Antibody Fv variants against a phosphotyrosine protein phosphatase I domain

The target is a phosphotyrosine protein phosphatase I domain-containing protein, possibly just one domain of it, with this sequence: MNVLFVCSRNQWRSPTAEQVFRRYSTLAVRSAGTSRNARKSVSHDLLQWADVICVMEHKHKNRLMAEYRRIIENKPLYVLDIPDDYRYMDPALVQLLEELVPEKLGITG

The site combines a loop rich in aspartates with neighbouring loops and a partly hydrophobic helix face. The binder is an antibody Fv that starts as: VH: QVQLVQSGAEVKKPGASVKVSCKASGYGFLHLKLHWVRQAPGQGLEWMGYIVILTSFTKYNEKFKGKATMTSDTSASTAYMELSSLRSDDTAVYYCARLKGSGSDGDDYWGQGTTVTVSS VL: DIVMTQSPSTLSASVGDRVTITCKASQSVEDKFAWYQQKPGKAPKLLISDASTLQSGVPSRFSGSGSGTEFTLTISSLQPDDFATYFCQQDYSSSFTFGQGTKLEIK

Here is the predicted structure of the unmutated complex.
Amino acid sequence: MNVLFVCSRNQWRSPTAEQVFRRYSTLAVRSAGTSRNARKSVSHDLLQWADVICVMEHKHKNRLMAEYRRIIENKPLYVLDIPDDYRYMDPALVQLLEELVPEKLGITG
Amino acid sequence: QVQLVQSGAEVKKPGASVKVSCKASGYGFLHLKLHWVRQAPGQGLEWMGYIVILTSFTKYNEKFKGKATMTSDTSASTAYMELSSLRSDDTAVYYCARLKGSGSDGDDYWGQGTTVTVSS
Amino acid sequence: DIVMTQSPSTLSASVGDRVTITCKASQSVEDKFAWYQQKPGKAPKLLISDASTLQSGVPSRFSGSGSGTEFTLTISSLQPDDFATYFCQQDYSSSFTFGQGTKLEIK
């Protein structure tokens, strides 16, 4: 299952999610940002690659739907509601992701 | 759109304990870092630590380890801070807050503050 | 912990003055730095984040500059509403710290 994690700048939240869920053998994980200034910006190819999209906030969903509706309207998309309060690999962020993402994806341990 | 409402003022004697509450409202709130900051009368701001309400993950300023205990109740969307073995120099206003970090979006949100007075 | 030291501790000024408050960090905090304003009986208000980014609703007479270890808050033309206490803050580390404050008083 190809999972794309999306935040604004692809600097902290979505790269942390990519790093944390890399250990799951049933997942292929990538991350991107909605901003043109992101470390890796969302692209047509990344969205096509994804089977499931996890965004950090509703504004990220709205941005993707505004620009890429045709690609993503028929894909599972989950909003994690993780605010922009965390730097890369912050232990508090790691624990939040481990609490929220497996439930959304229907995976265990 | 986000609100932090704190419990009312407390007057305590030395040696007692006090538990201050911070009820959060709005969506996405359980996932925030909720900071505690104190301010003694006529003094500056001291960062005490934070808690994430959903997970109870905590980080303490070393100065307040053993003095302060932060807990949460996810079902009530509420954070708590308990101060033990109160002394007169624990007299202060205690705030809960979302502190906007560098490189992040959005605004700070602060509770109204809870005054704790410790006097004989 | 990263110690944040403000100067001056108290500043007396008149309406219309240009005022400058400085803050020094005990080690580099890059641009992970903020300025707060606090009026008596009220919670602090964020003025500037990321060393120089003015927050929404903050008057343009406020500006911040600096990086690394030295930071400056400037009010270009002091208004009556600006008499308050100002705090610097670093969020470079996971253990935030505030400066001791600068009280800006009417002369």

All structures and binding effects here are computed, and however plausible, none is measured. Numbering runs sequentially along each chain. Binder residues are marked VH or VL, and unmarked ones belong to the target. Each variant is compared with the reference, the best design up to that point.

With arginine in place of VH Asp105, the Fv is predicted to bind far less strongly. The aspartate, in CDR-H3, forms a salt bridge with Lys59 and a backbone hydrogen bond to Asp84. The variant has no reliable pose, but a positive charge facing Lys59 is a likely cause.

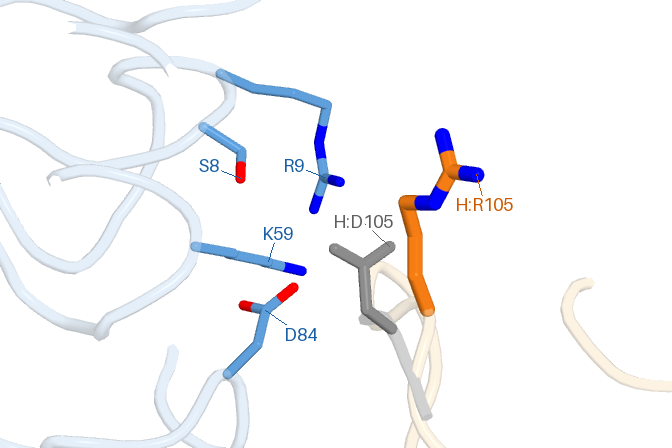
Arginine (orange) in place of VH Asp105 (gray), overlaid on the reference pose, with target Arg9, Lys59 and Asp84 in blue. Dashes in these pictures mark polar contacts in a single prediction; some don't hold up in repeat predictions, and the text doesn't count them.

Consider lysine in place of VH Gly103. Predicted affinity is sharply lowered. The glycine backbone hydrogen-bonds to Arg9, and the lysine variant cannot be placed with confidence. A long, positive side chain may crowd the loop or repel that arginine.

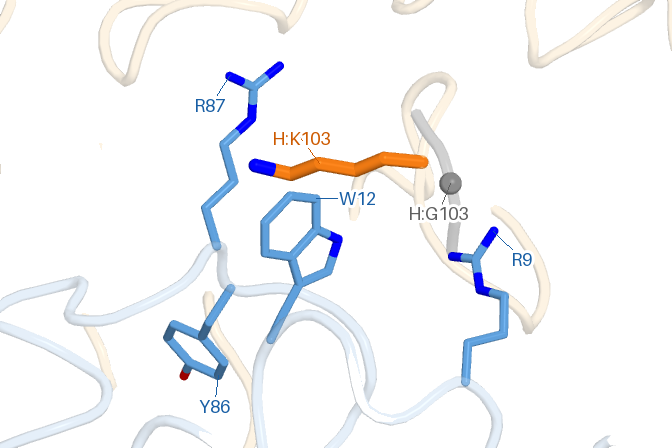
Lysine in place of VH Gly103, with target Arg9, Trp12 and Arg87.

Putting phenylalanine in place of VH Tyr27 greatly loosens the modelled grip. This CDR-H1 tyrosine only grazes His58 and Asp81, yet without its hydroxyl the pose becomes uncertain. Such light contacts do not explain so large a loss.

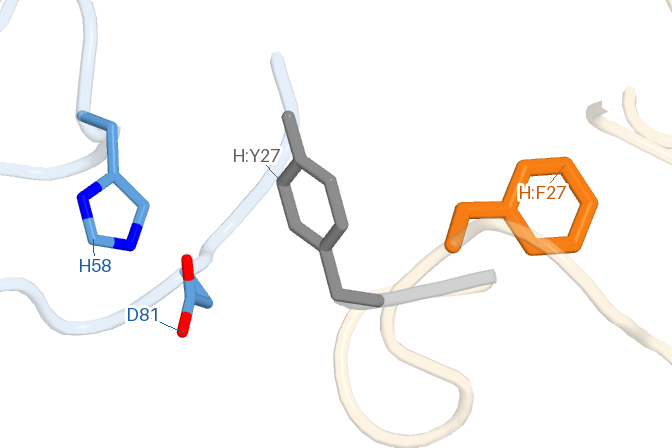
Phenylalanine in place of VH Tyr27, overlaid on the reference pose, with target His58 and Asp81.

If the Fv carries phenylalanine in place of VH Lys33, it is expected to bind much more weakly. The lysine, also in CDR-H1, rests against Tyr86 and pairs with Asp90. A neutral ring cannot keep that salt bridge, which may be why no convincing complex emerges.

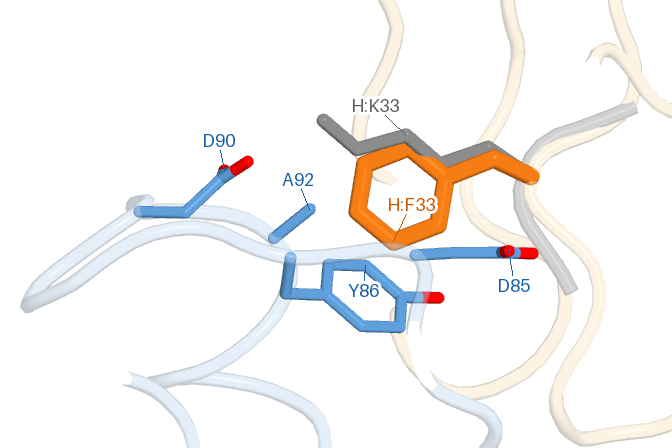
Phenylalanine in place of VH Lys33, overlaid on the reference pose, with target Tyr86 and Asp90.

Take valine in place of VH Phe29. Computed affinity is raised, and this variant becomes the reference. Neither residue touches the target steadily, but VH Leu54 in CDR-H2 gains contact with Glu99 on the helix. The smaller side chain may act indirectly, by letting the loops settle differently.

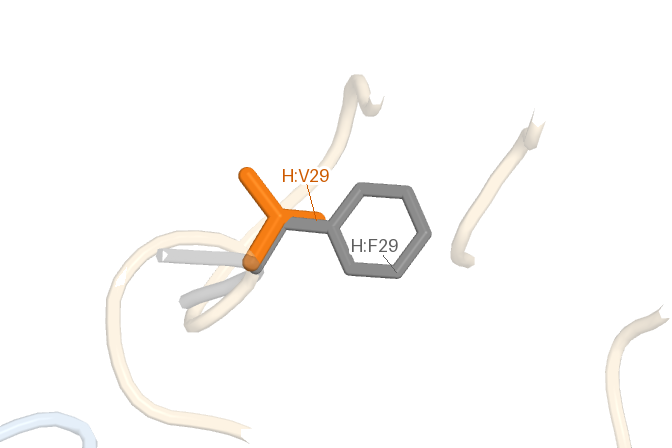
Valine in place of VH Phe29, with no target residue near enough to draw.

Introducing aspartate in place of VH Ser102 leaves the predicted grip about the same. Where the serine only brushes Trp12 and Arg87, the aspartate hydrogen-bonds to the first and forms a salt bridge with the second. However, VH Gly103 loses its hydrogen bond to Arg9, and VH Ser104 and VH Asp105 lose theirs to Asp84. Gains and losses appear to cancel, and the serine stays.

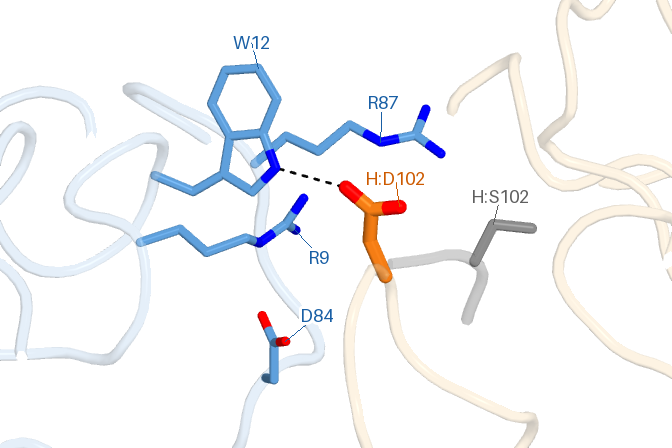
Aspartate in place of VH Ser102, with the reference overlaid on the new pose near target Trp12 and Arg87.

With asparagine in place of VH Lys33, binding is predicted to be far weaker. In the current reference, the lysine lies against Asp85 and Tyr86, bonds to Asp85 through its backbone and pairs with Asp90. The variant finds no dependable pose, suggesting that polarity cannot replace the lysine's charge and reach.

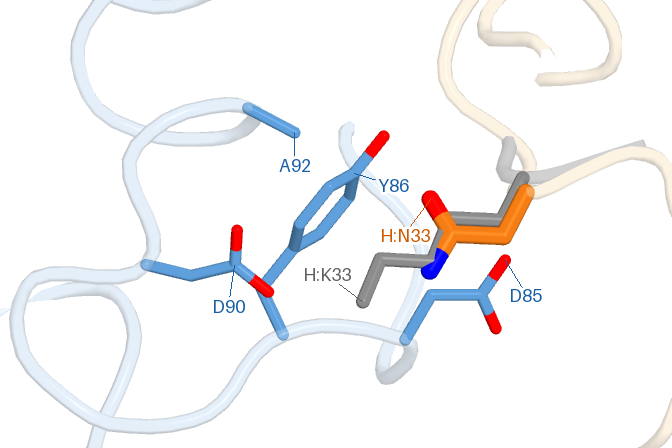
Asparagine in place of VH Lys33, overlaid on the reference pose, with target Asp85, Tyr86 and Asp90.

Consider tyrosine in place of VH Asp105. Modelled affinity falls steeply, and the binding geometry is left unresolved. Removing the negative charge might ease repulsion from nearby Glu57 and Asp84, but losing the Lys59 salt bridge and adding a bulky ring probably cost more.

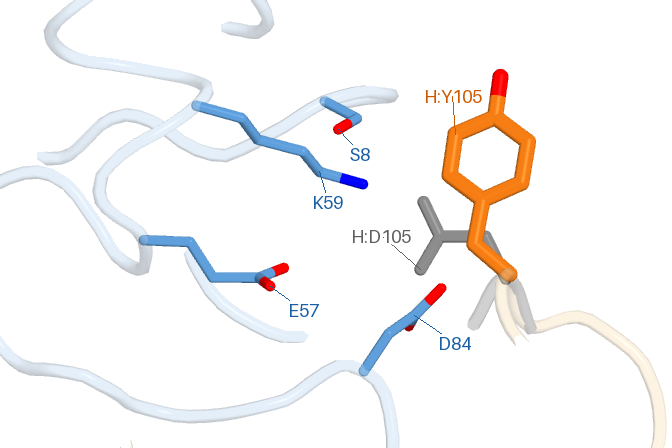
Tyrosine in place of VH Asp105, overlaid on the reference pose, with target Glu57, Lys59 and Asp84.

Grafting histidine in place of VH Asp105 loosens the predicted grip. The backbone hydrogen bond to Asp84 survives, but the Lys59 salt bridge goes, as does the contact of VH Leu54 with Glu99. The loss is milder than with arginine or tyrosine, perhaps because histidine is smaller and mostly neutral.

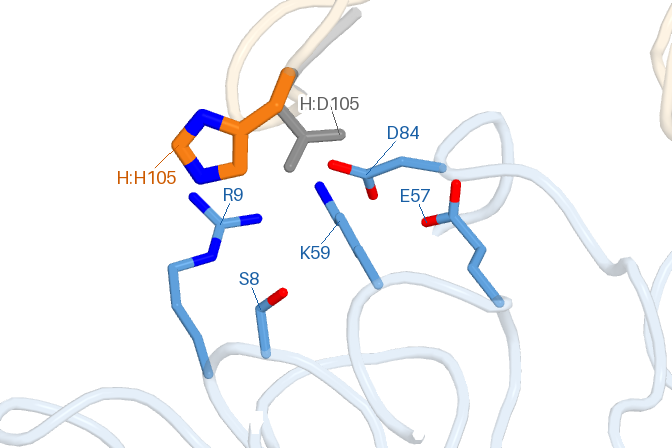
Histidine in place of VH Asp105, with target Glu57, Lys59 and Asp84.

Given alanine in place of VH Ser104, the Fv is predicted to bind more strongly, and the mutation joins VH Val29 in the reference. Alanine still sits against Asp84 but gives up the serine's hydrogen bond to that residue's backbone. That bond may not repay the cost of stripping water from the hydroxyl, though the contacts alone do not explain the gain.

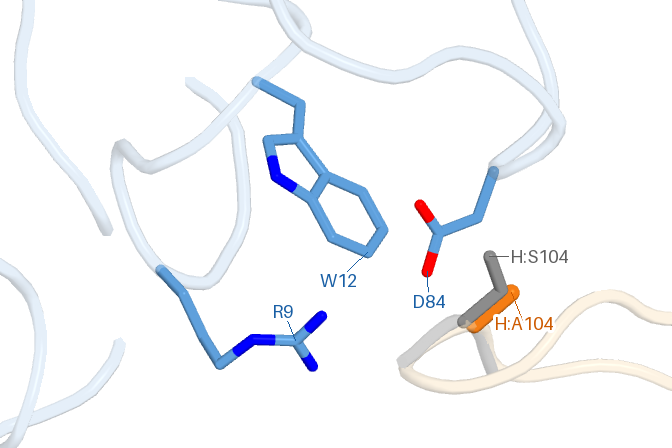
Alanine in place of VH Ser104, with target Arg9, Trp12 and Asp84.

Take proline in place of VH Lys33. Expected affinity is greatly lowered, with no trustworthy pose. Proline has no charge to offer Asp90, and its constrained backbone lacks an amide hydrogen, so the bond to Asp85 may suffer too.

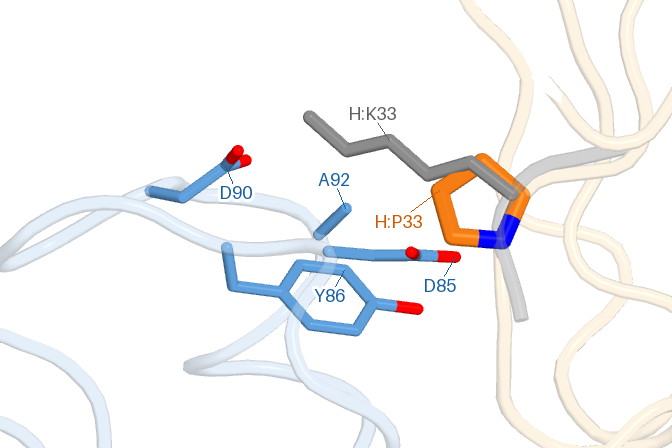
Proline in place of VH Lys33, overlaid on the reference pose, with target Asp85, Tyr86 and Asp90.

Putting methionine in place of VH Lys33 severely weakens the computed grip. The pose shifts, and the methionine meets a different patch, touching Thr26 and Leu27 and bonding backbone to backbone with Ser25. VH Leu54 leaves Leu100, while VH Arg98 and VH Asp105 lose hydrogen bonds to Asp84. Methionine roughly matches lysine in shape, which points to the charge as what holds this position near Asp90.

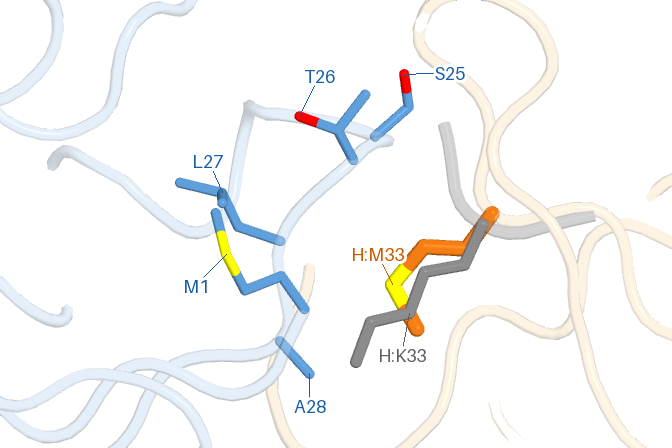
Methionine in place of VH Lys33, with the reference overlaid on the new pose near target Ser25, Thr26 and Leu27.

If the Fv has tyrosine in place of VL Lys32, it is expected to bind about as strongly. Either side chain at this CDR-L1 position leans on Arg87, so the ring seems to add little. The reference is unchanged.

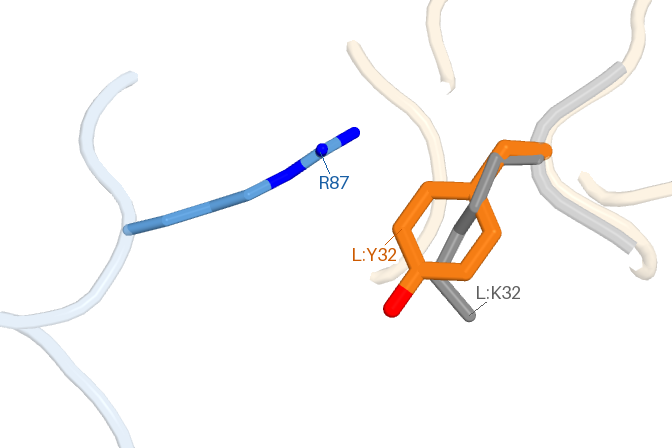
Tyrosine in place of VL Lys32, with target Arg87.

Consider tyrosine in place of VH Gly103. Predicted affinity drops far below that of the reference. The backbone bond to Arg9 disappears, the tyrosine merely skims Trp12 and Asp84, and VH Asp105 no longer nestles against Asp84. Since lysine also fares badly here, the loop probably depends on glycine's small size or flexibility.

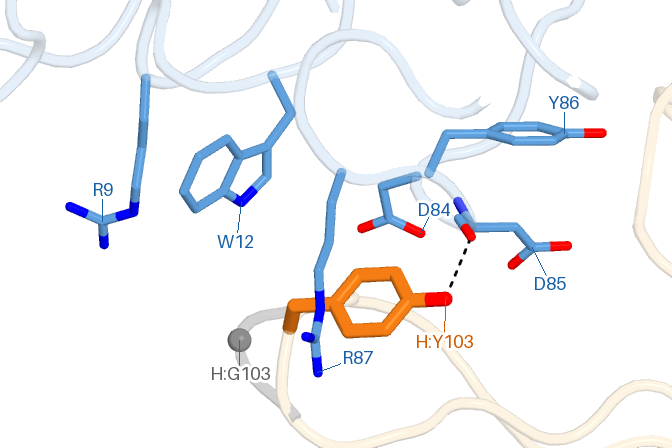
Tyrosine in place of VH Gly103, with target Arg9, Trp12 and Asp84.

Introducing tryptophan in place of VH Lys33 greatly loosens the modelled grip. No clear binding mode results. Like the other replacements here, it cannot form the Asp90 salt bridge, and its bulk may also fit poorly beside Tyr86.

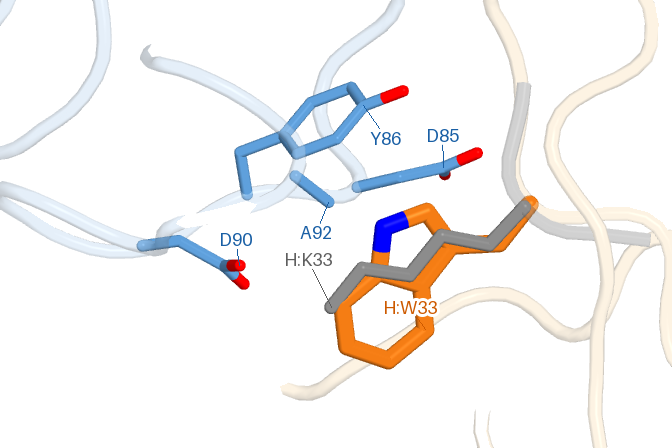
Tryptophan in place of VH Lys33, with target Asp85, Tyr86 and Asp90.

With lysine in place of VH Asp105, the Fv is predicted to bind far less strongly. The backbone bond to Asp84 remains, and VH Tyr27 gains a hydrogen bond and closer contact with Asp81, but the Lys59 salt bridge is lost. As with arginine, a positive charge seems unwelcome despite the acidic Glu57 and Asp84 nearby.

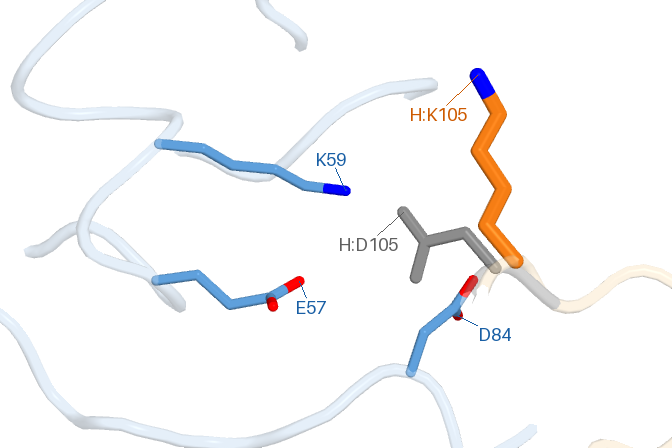
Lysine in place of VH Asp105, with target Glu57, Lys59 and Asp84.

Take arginine in place of VL Lys32. Computed affinity is essentially unchanged, and the lysine stays. The arginine keeps the contact with Arg87 while bringing like charges close together, which this position appears to tolerate.

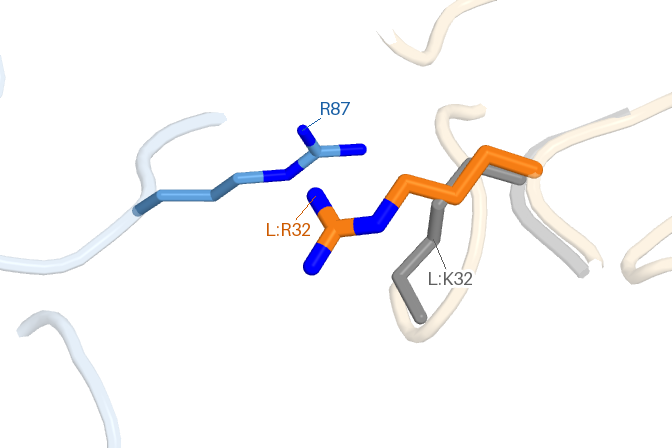
Arginine in place of VL Lys32, with target Arg87.

Grafting leucine in place of VH Gly101 improves the predicted grip, and the mutation is kept. The glycine makes no steady contact, whereas the leucine lies along Asp85, Tyr86 and Arg87. VH Lys33 loses its packing with Asp85, VH Asp105 its packing with Asp84, and VH Arg98 its hydrogen bond to the Asp84 backbone. The added nonpolar surface against the target loop presumably outweighs these losses.

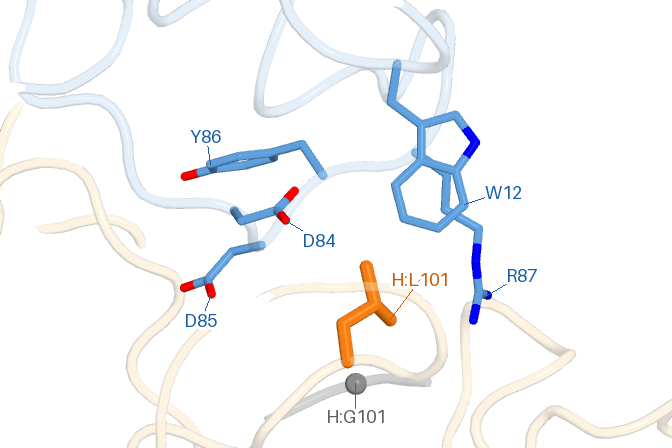
Leucine in place of VH Gly101, with target Asp85, Tyr86 and Arg87.

The best design overall combines VH Val29, VH Ala104 and VH Leu101. It is predicted to bind far better than the starting Fv, with a confidently modelled interface. Its sequence is: VH: QVQLVQSGAEVKKPGASVKVSCKASGYGVLHLKLHWVRQAPGQGLEWMGYIVILTSFTKYNEKFKGKATMTSDTSASTAYMELSSLRSDDTAVYYCARLKLSGADGDDYWGQGTTVTVSS VL: DIVMTQSPSTLSASVGDRVTITCKASQSVEDKFAWYQQKPGKAPKLLISDASTLQSGVPSRFSGSGSGTEFTLTISSLQPDDFATYFCQQDYSSSFTFGQGTKLEIK

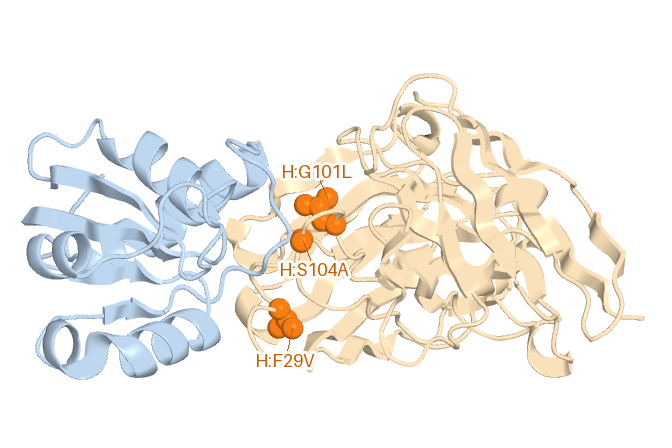
The final complex, with the target pale blue, the binder pale orange and the side chains that differ from the start as orange spheres.

The predictions favor a binder that matches the charges on and around the target's Asp81 to Asp90 loop. The clearest preferences are lysine at VH 33, facing Asp90, and aspartate at VH 105, facing Lys59. Salt bridges also join VH Arg98 to Asp85 and VL Asp91 to Arg87, while VH His31 spans loop and helix, and VH Tyr50, VH Leu54, VH Thr55 and VH Phe57 cover the helix face, although no variant tests these positions.

Within CDR-H3, the models prefer a hydrophobic leucine at VH 101, glycine at VH 103 and a small, nonpolar alanine at VH 104. In CDR-H1 they prefer tyrosine at VH 27 and valine at VH 29, for less evident reasons. VL 32 accepts lysine, arginine or tyrosine against Arg87, and an added salt bridge from VH 102 brings no net predicted gain. The changes they disfavor are removing the charge at VH 33, removing or reversing it at VH 105, placing a large side chain at VH 103, and dropping the hydroxyl at VH 27.